The starting design is an 87-residue helical minibinder that lays its third helix and the following loop across a loop-rich surface of its target, a class II aldolase/adducin N-terminal domain-containing protein from Pseudomonadota. All structures and binding effects here come from computation, not experiment.

Target sequence: MTTNIDICRTELVLANRILARAGVLDAFGHVSVRHPDRPDNFLLSKSKAPELVSDADILEYDSEAVPLDGVGVPQYSERFIHSEMYRARPDVMAICHHHSPSVLPFCVAGVSIVPVYQHGALIGRHVPMWDSRDEFGDTNLLVTNGKQGASLARALGSASMVLMRHHGATVVGTGLRELVFRSVSACKNAEFQYRAMAIGTVTGLTDGEIELAAKVPPAAIDRAWDLWVGEA

Starting binder: MSEESHREVYAEVADFAEERGLSPEAFRALRDAGRGRPVDPEELRRALHKGRRFASAEAYADSYDEEPDARAEDLYRRLQRVLRELA

In silico complex, binder last:
């Protein structure tokens, strides 16, 4: 008999593989999902390359990022990205933190990402940039405690994506399938924006276009998911 | 080990958690016990096991340095000892 948690664990494993195969995740970065029955808790694998994650690697964490099991098991040092965003945003059901080569140049150059094509509307009009220097001075750029995680969550605010100066990005979603779709679309949008800047002046979608195009039907998200599951 | 030695461990777990940005509520039972206040024995045991998992997660978290966090590792070992002595 399949339970909600069994489905979530299965889809989390698949999300790790899909995002790794798509080049969103590499040996680093991670994806998590809010526990379907215990909304203060979330699921995130032990420290492991996403492409190699299996069901046995998945841990459950409380809202303080304290694992319920896994004594002596390697943990992601940046698990506080997830715990603090889940705490700040009850509507967020899945989170991806990555260092995608398409998005990183914007984090380095300090250039805003804007929606430039239809599926790019999923990142919204405003993608904030978090600068750890504002609250913490010089650091190793990692988010390794609750104070840093809370600062990042405040920078995200109500947005769906936040850039992290010289580090990477974090994307949030209302479920794993939507999160994966948004993450892939955001990376494509960043690539298109970068290429377009080399050709000429980039113009983004209007506010009205963003509002309308962001309403991607669940069936379209599921179609992409089914394709990507077949490739993983 | 003395009760005073155990209370020092309880307080240190609570202090470490707060320094790591966990809420004051995360280890309230240990902070109370570390101050010598009465705490339900079952609540204390649960908090100590949670503290051990927290210290373990901090000690074995990935880092650039490739070394375990020495404070976290020390606290983990001391929590294991406390739990054995209270068993």

Helix 3 follows the target from Val66 to Gln75, with salt bridges from binder Lys50 to target Asp62 and from binder Glu58 to target Arg79. Beside it, binder Leu22, Ser23 and Ala26 gather around target Glu64, while binder Arg20 reaches target Thr144 and Gly146. Each mutant is built from and compared with the parent, meaning the best design so far.

## Mutant 1: A47K, Y60F

In binder helix 3, Ala47 has no steady target contact, while Tyr60 rests on target Gly72 and pairs backbones with target Gln75. The mutations are predicted to destabilize the complex severely. No reliable pose emerges, and the old contacts don't explain why, since phenylalanine retains both the ring and the backbone groups.

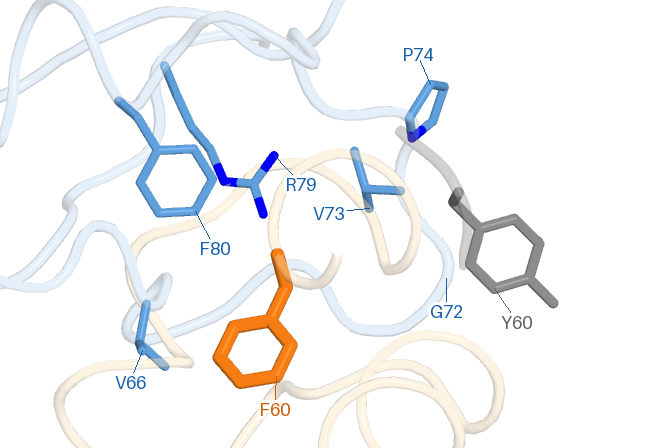
Y60F overlaid on the parent's pose, with the old side chain gray, the new one orange, and target residues including Gly72, Val73 and Pro74 blue. Each close-up shows one of several predicted models, with close polar atoms joined by dashes; a bond that most other predictions lack is treated as absent in the text.

## Mutant 2: K50Y, A57L, D62R

Binder Lys50 meets target Asp62 and Val66, Ala57 touches target Pro67, and the binder's own Asp62 hydrogen-bonds to target Ser47, Gln75 and Ser77. Strong destabilization is predicted, and the binder cannot be placed with confidence. Losing a salt bridge, crowding a small site and reversing a loop charge could each contribute.

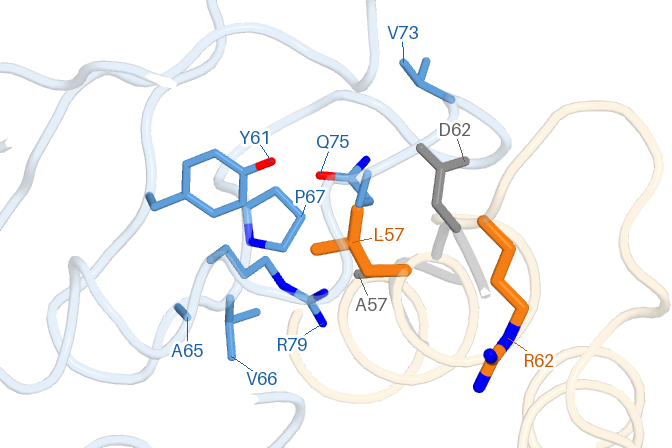
D62R and A57L overlaid on the parent's pose, near target Pro67, Gln75 and Arg79.

## Mutant 3: L22Q, R53E, Y76L

Binder Leu22 lies against target Glu64 and Phe80, Arg53 hydrogen-bonds to the backbone of target Pro67 and Leu68, and binder Tyr76 touches target Val71. This set is predicted to greatly destabilize the complex, leaving no dependable pose. Glutamate cannot donate arginine's hydrogen bonds, which may be part of the cost.

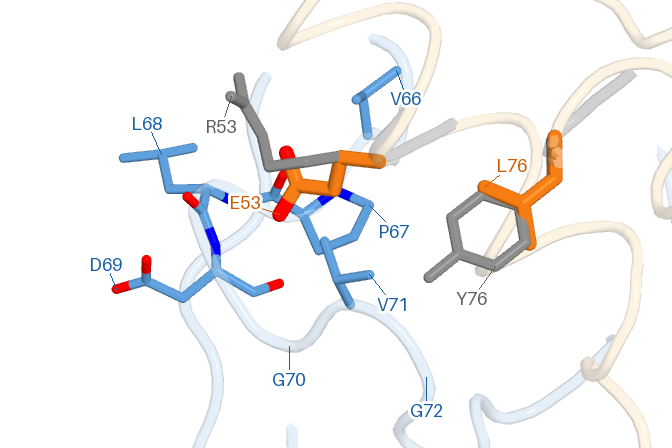
R53E and Y76L superimposed on the parent's pose, beside target Val66 through Gly72.

## Mutant 4: E19K, R53A, F54L

Glu19 in binder helix 1 only grazes target Lys147, whereas Arg53 and Phe54 cover target Val66 through Leu68. The complex is predicted to be far less stable, and its geometry is uncertain. Trimming neighboring large side chains probably removes support for that target loop.

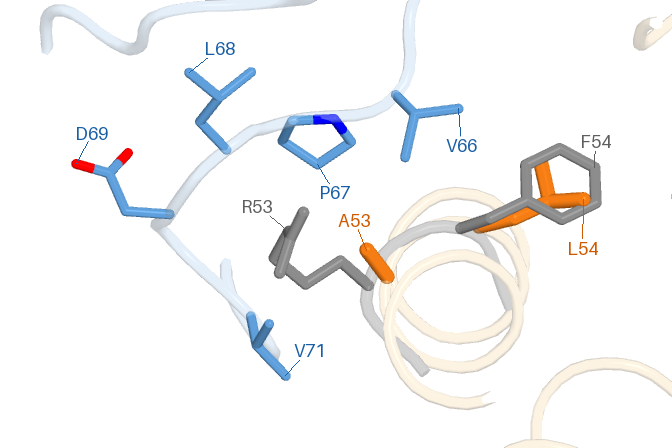
R53A and F54L beside target Val66, Pro67 and Leu68.

## Mutant 5: L22I, A57P

Binder Leu22 contacts target Glu64 and Phe80 from a loop, and Ala57 faces target Pro67 from helix 3. The prediction is a large destabilization, with no convincing pose. Proline lacks the amide hydrogen a helix uses, making it the likelier cause, though L22I is not tested alone.

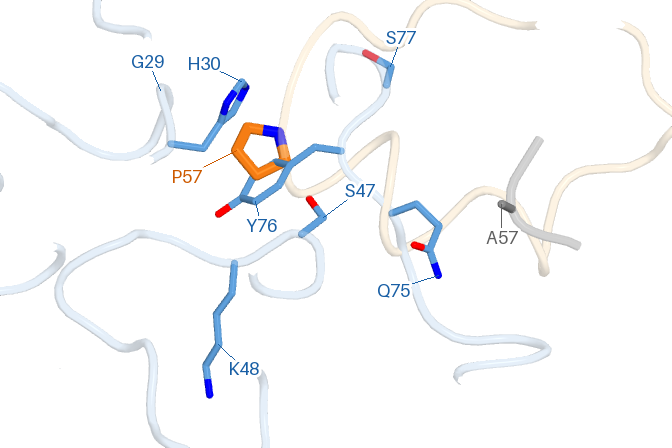
A57P overlaid on the parent's pose, with target Ser47, Gln75, Tyr76 and Ser77.

## Mutant 6: A47K, G51A

Neither Ala47 nor Gly51, both in binder helix 3, steadily touches the target. Together the mutations are predicted to stabilize the complex, and this becomes the parent. The new residues make no steady contacts either. Replacing flexible glycine with alanine may firm up the helix, but its share cannot be separated from that of A47K.

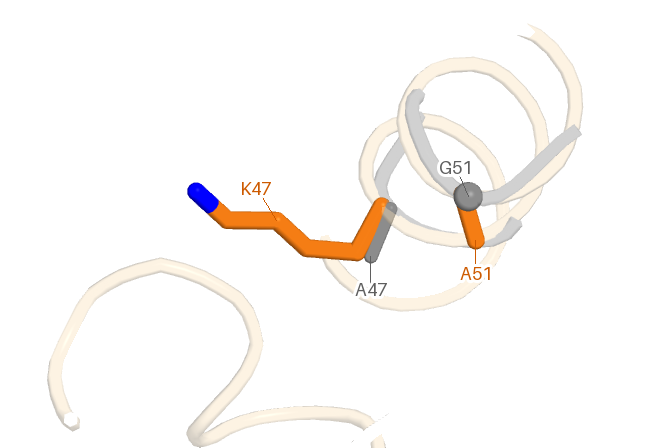
A47K and G51A, with no target residue near enough to draw.

## Mutant 7: L22K, A26K, D62Y

Binder Leu22 and Ala26 flank target Glu64, and binder Asp62 hydrogen-bonds to target Ser47, Gln75 and Ser77. Changing all three is predicted to destabilize the complex badly, and no trustworthy pose remains. Lysines near a glutamate look attractive, but their length, or tyrosine's bulk in the polar loop, may be hard to accommodate.

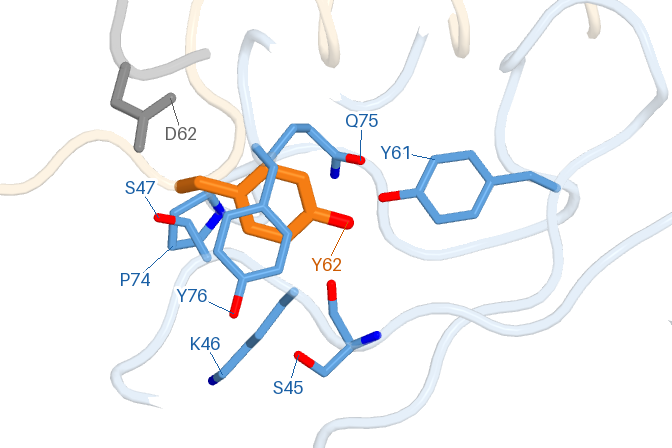
D62Y superimposed on the parent's pose, near target Ser47, Pro74 and Gln75.

## Mutant 8: R53S, D62S, Y64H

Binder Arg53 holds the backbone of target Pro67 and Leu68. In the binder loop, Asp62 bonds to target Ser47, Gln75 and Ser77, and Tyr64 leans on target Leu142. A large loss of complex stability is predicted.

Binder Ser53 still bonds to target Pro67 and Ser62 keeps the same partners, but position 53 releases target Leu68 and His64 has no steady contact. Binder Arg20 also loses its bond to target Thr144. The remaining hydrogen bonds apparently cannot make up for lost packing.

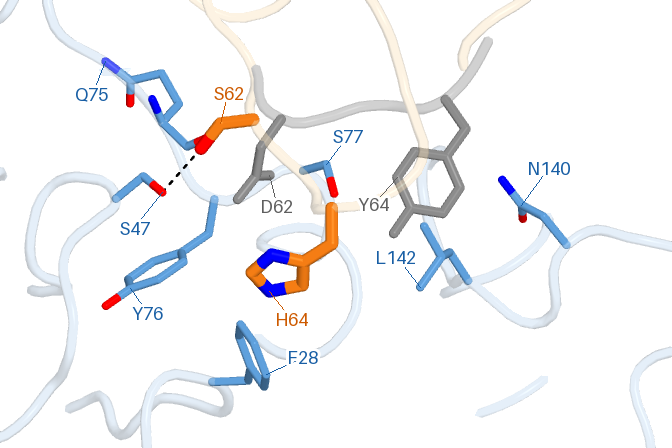
D62S and Y64H with target Ser47, Gln75, Ser77 and Leu142.

## Mutant 9: L22Q, Y60R, R77Q

Binder Leu22 touches target Glu64, Tyr60 meets target Gly72 and Gln75, and Arg77 in helix 4 has no steady partner. These mutations are predicted to destabilize the complex. Binder Gln22 now bonds to the backbone of target Glu64, and Arg60 adds contact with target Val73. Ordering and desolvating these flexible polar side chains may cost more than the contacts return.

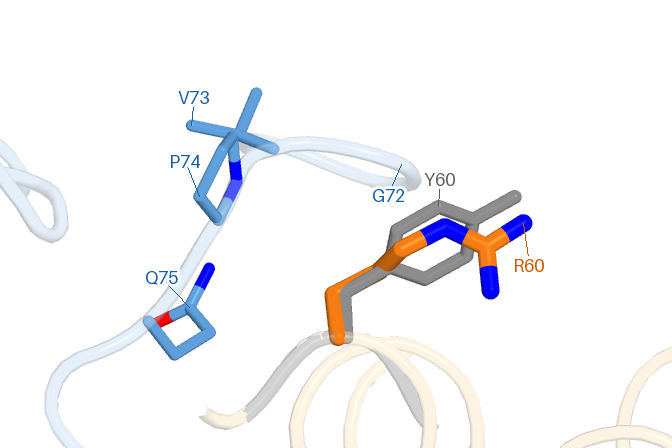
Y60R beside target Gly72 through Gln75.

## Mutant 10: A26S, L44F, Y60F

Ala26 in binder helix 2 touches target Glu64, Leu44 has no steady target contact, and Tyr60 sits at target Gly72 and Gln75. The combination is predicted to stabilize the complex and is carried forward.

Target Glu64 gains a hydrogen bond from binder Ser26 and a salt bridge from Lys50, while losing its side-chain bond with Ser23. That rearrangement may explain the gain, though no mutation is isolated. Binder Phe60 keeps tyrosine's contacts. Both mutations of mutant 1 are now present, so their effect seems to depend on context.

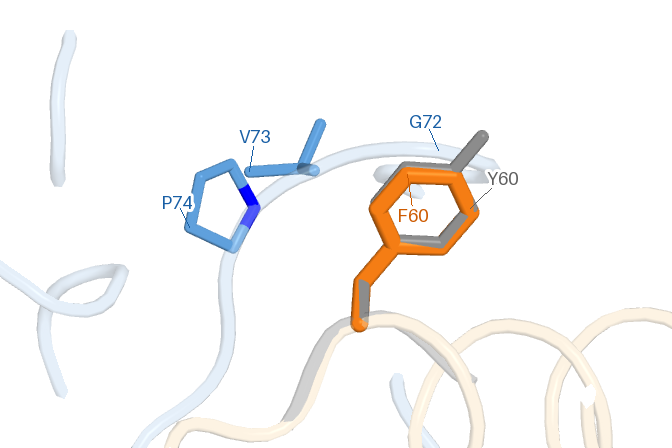
Y60F beside target Gly72, Val73 and Pro74.

## Mutant 11: H49D, A55L, P68V

Binder His49 and Ala55 in helix 3 and Pro68 in helix 4 all lack steady target contacts. A more stable complex is predicted, making this the new parent.

The replacements also stay off the interface, but contacts shift elsewhere. Binder Ala61 gains target Gln75, and Ser63 reaches target Asn140 and Thr144. Binder Asp62 gives up target Ser47 and Gln75, and binder Tyr76 leaves target Val71. An adjustment within the binder may be reseating its loop.

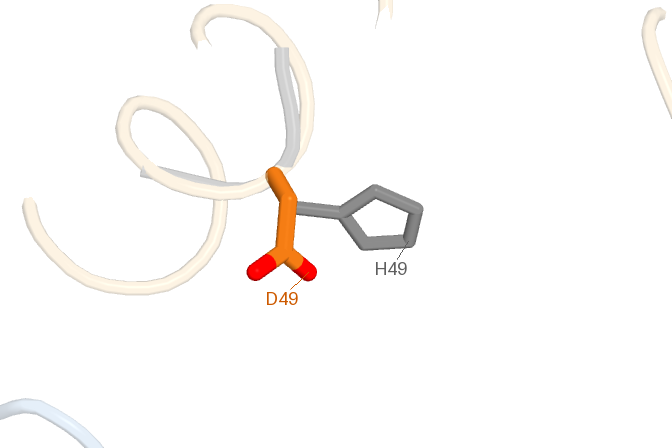
H49D, with no target residue close enough to show.

## Mutant 12: L22K, A57I, A61H

Binder Leu22 contacts target Glu64, Ala57 fits against target Pro67 and Gln75, and Ala61 against target Gln75 and Ser77. The changes are predicted to destabilize the complex sharply, with no well-defined pose. Larger side chains at the alanine sites plausibly hold the two backbones apart.

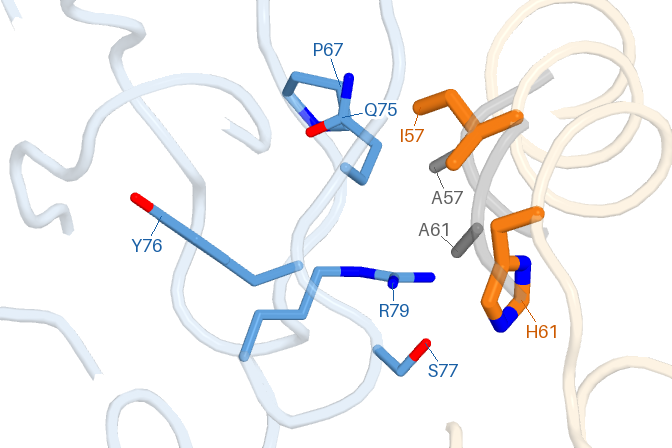
A61H and A57I near target Pro67, Gln75 and Ser77.

## Mutant 13: R20T, R53Y, S63R

Binder Arg20 bonds to target Thr144 and Gly146, Arg53 meets target Pro67 and Leu68, and Ser63 meets target Asn140 and Thr144. Predicted stability of the complex falls steeply, and the binder adopts a different pose.

Binder Thr20 has no steady contact, Tyr53 lands on a patch including target Val111, Val127 and Met129, and Arg63 sits near the like-charged target Arg125. The move probably reflects the loss of the original anchors.

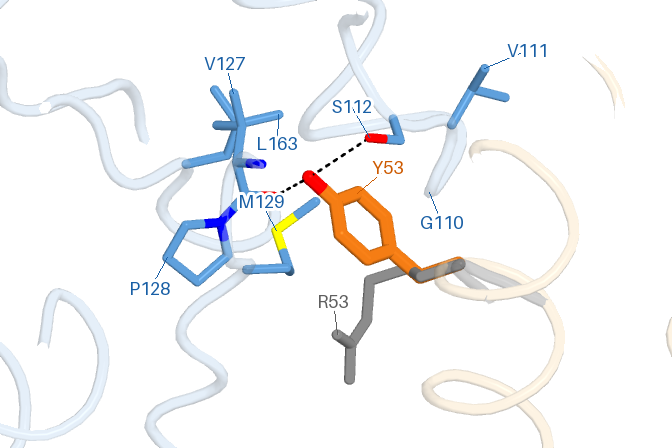
R53Y with the parent binder overlaid on the new pose, near target Val111, Val127, Met129 and Leu163.

## Mutant 14: L22P, K50E, R53I

Binder Leu22 touches target Glu64, Lys50 pairs with target Asp62 and Glu64, and Arg53 bonds to the backbone of target Pro67. This mutant is predicted to heavily destabilize the complex and yields no reliable placement. Glutamate facing an acidic patch is a likely problem, and isoleucine cannot supply arginine's hydrogen bond.

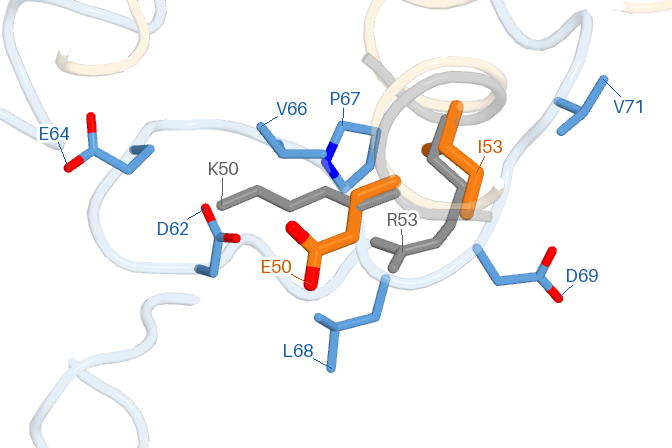
R53I and K50E with target Asp62, Glu64, Pro67 and Leu68.

## Mutant 15: S56A, A57V, F60W

Along binder helix 3, Ser56 touches target Val71 and bonds to target Gly72, Ala57 meets target Pro67 and Gln75, and Phe60 meets target Gly72 and Gln75. Destabilization of the complex is predicted.

Binder Val57 adds target Arg79, but Ala56 and Trp60 lose their positions' hydrogen bonds, and Ala61 and Ser63 shed contacts. Extra bulk may be lifting the end of the helix and its loop away.

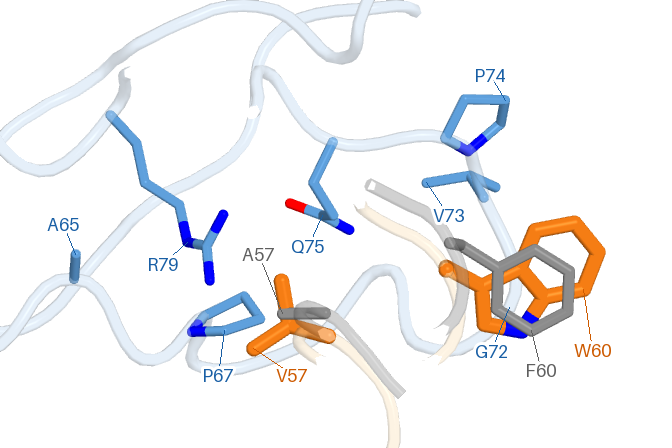
A57V and F60W near target Pro67, Gly72, Gln75 and Arg79.

## Mutant 16: G21S, F60T, S63G

Binder Gly21 brushes target Gly146 and Lys147, Phe60 sits at target Gly72 and Gln75, and Ser63 at target Asn140 and Thr144. The mutations are predicted to destabilize the complex.

Binder Ser21 rests on target Gly146, Thr60 adds a bond to target Val73, and binder Ser23 and Asp62 recover earlier bonds. However, Gly63 merely skims target Ser77, Arg20 loses target Gly146, and Ala61 loses target Gln75. A looser loop and the missing ring may outweigh the added hydrogen bonds.

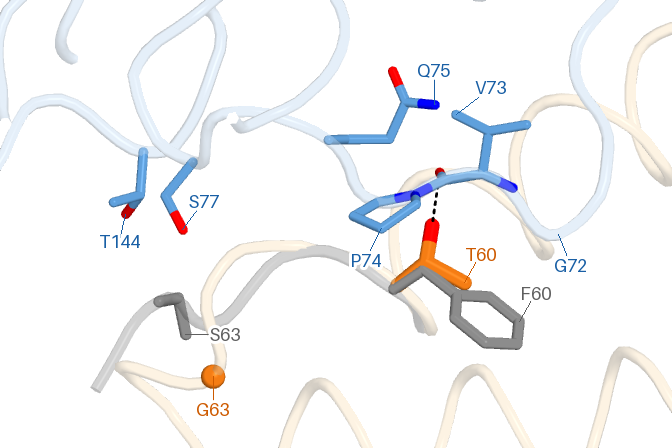
F60T and S63G with target Gly72, Val73, Ser77 and Thr144.

## Mutant 17: L22I, K50R, R53F

Binder Leu22 touches target Glu64, Lys50 bridges target Asp62 and Glu64, and Arg53 meets target Pro67 and Leu68. The complex is predicted to be less stable than with the parent.

Binder Ile22 and Arg50 preserve the old contacts. Phe53 spreads over target Pro67, Leu68, Asp69 and Val71 but loses the backbone hydrogen bond, suggesting that broader packing does not replace it.

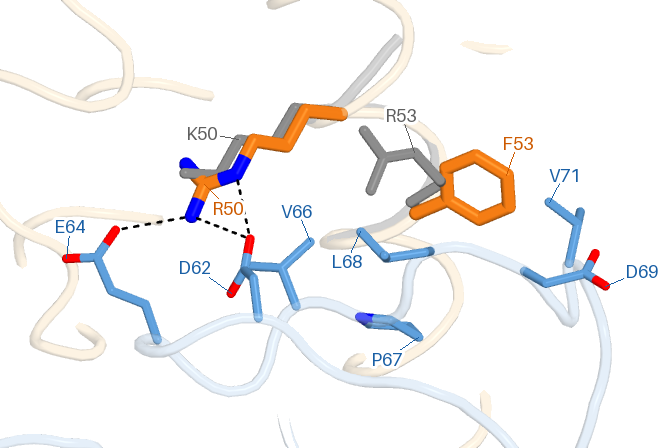
R53F and K50R with target Asp62, Glu64, Pro67 and Val71.

## What this target wants

The best design is mutant 11: MSEESHREVYAEVADFAEERGLSPESFRALRDAGRGRPVDPEEFRRKLDKARRFLSAEAFADSYDEEVDARAEDLYRRLQRVLRELA

It carries A26S, L44F, A47K, H49D, G51A, A55L, Y60F and P68V, and is predicted to form a far more stable complex than the starting design, with a confidently modelled interface.

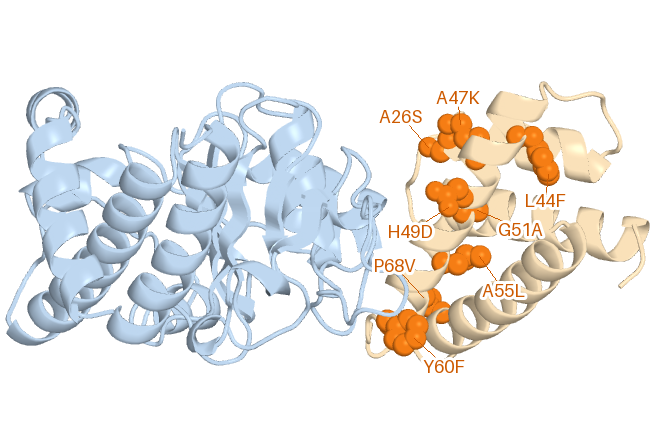
The final complex, with the target pale blue, the binder pale orange and side chains that differ from the start as orange spheres.

Because mutations always come in groups, preferences at single positions are inferences. The predictions favor keeping binder helix 3 close to the target loop from Val66 to Gln75. That means a positive residue at 50 for target Asp62 and Glu64, arginine at 53 for backbone bonding and packing, Phe54 over target Val66, and Glu58 opposite target Arg79. Small residues suit binder positions 56, 57 and 61, with a hydroxyl at 56, and a phenyl ring suits 60.

Around that core, they favor binder Leu22 and a small residue such as Ser26 at target Glu64, and binder Asp62 at target Ser77. Binder Arg20, Ser63 and Tyr64 hold the target stretch from Asn140 to Gly146.

The predictions disfavor combinations that replace binder Leu22, Arg53 or Asp62, enlarge Ala57 or Ala61, or make position 50 acidic. Most retained mutations lie off the interface, so the favored approach is to preserve the contact residues and tune the helices behind them.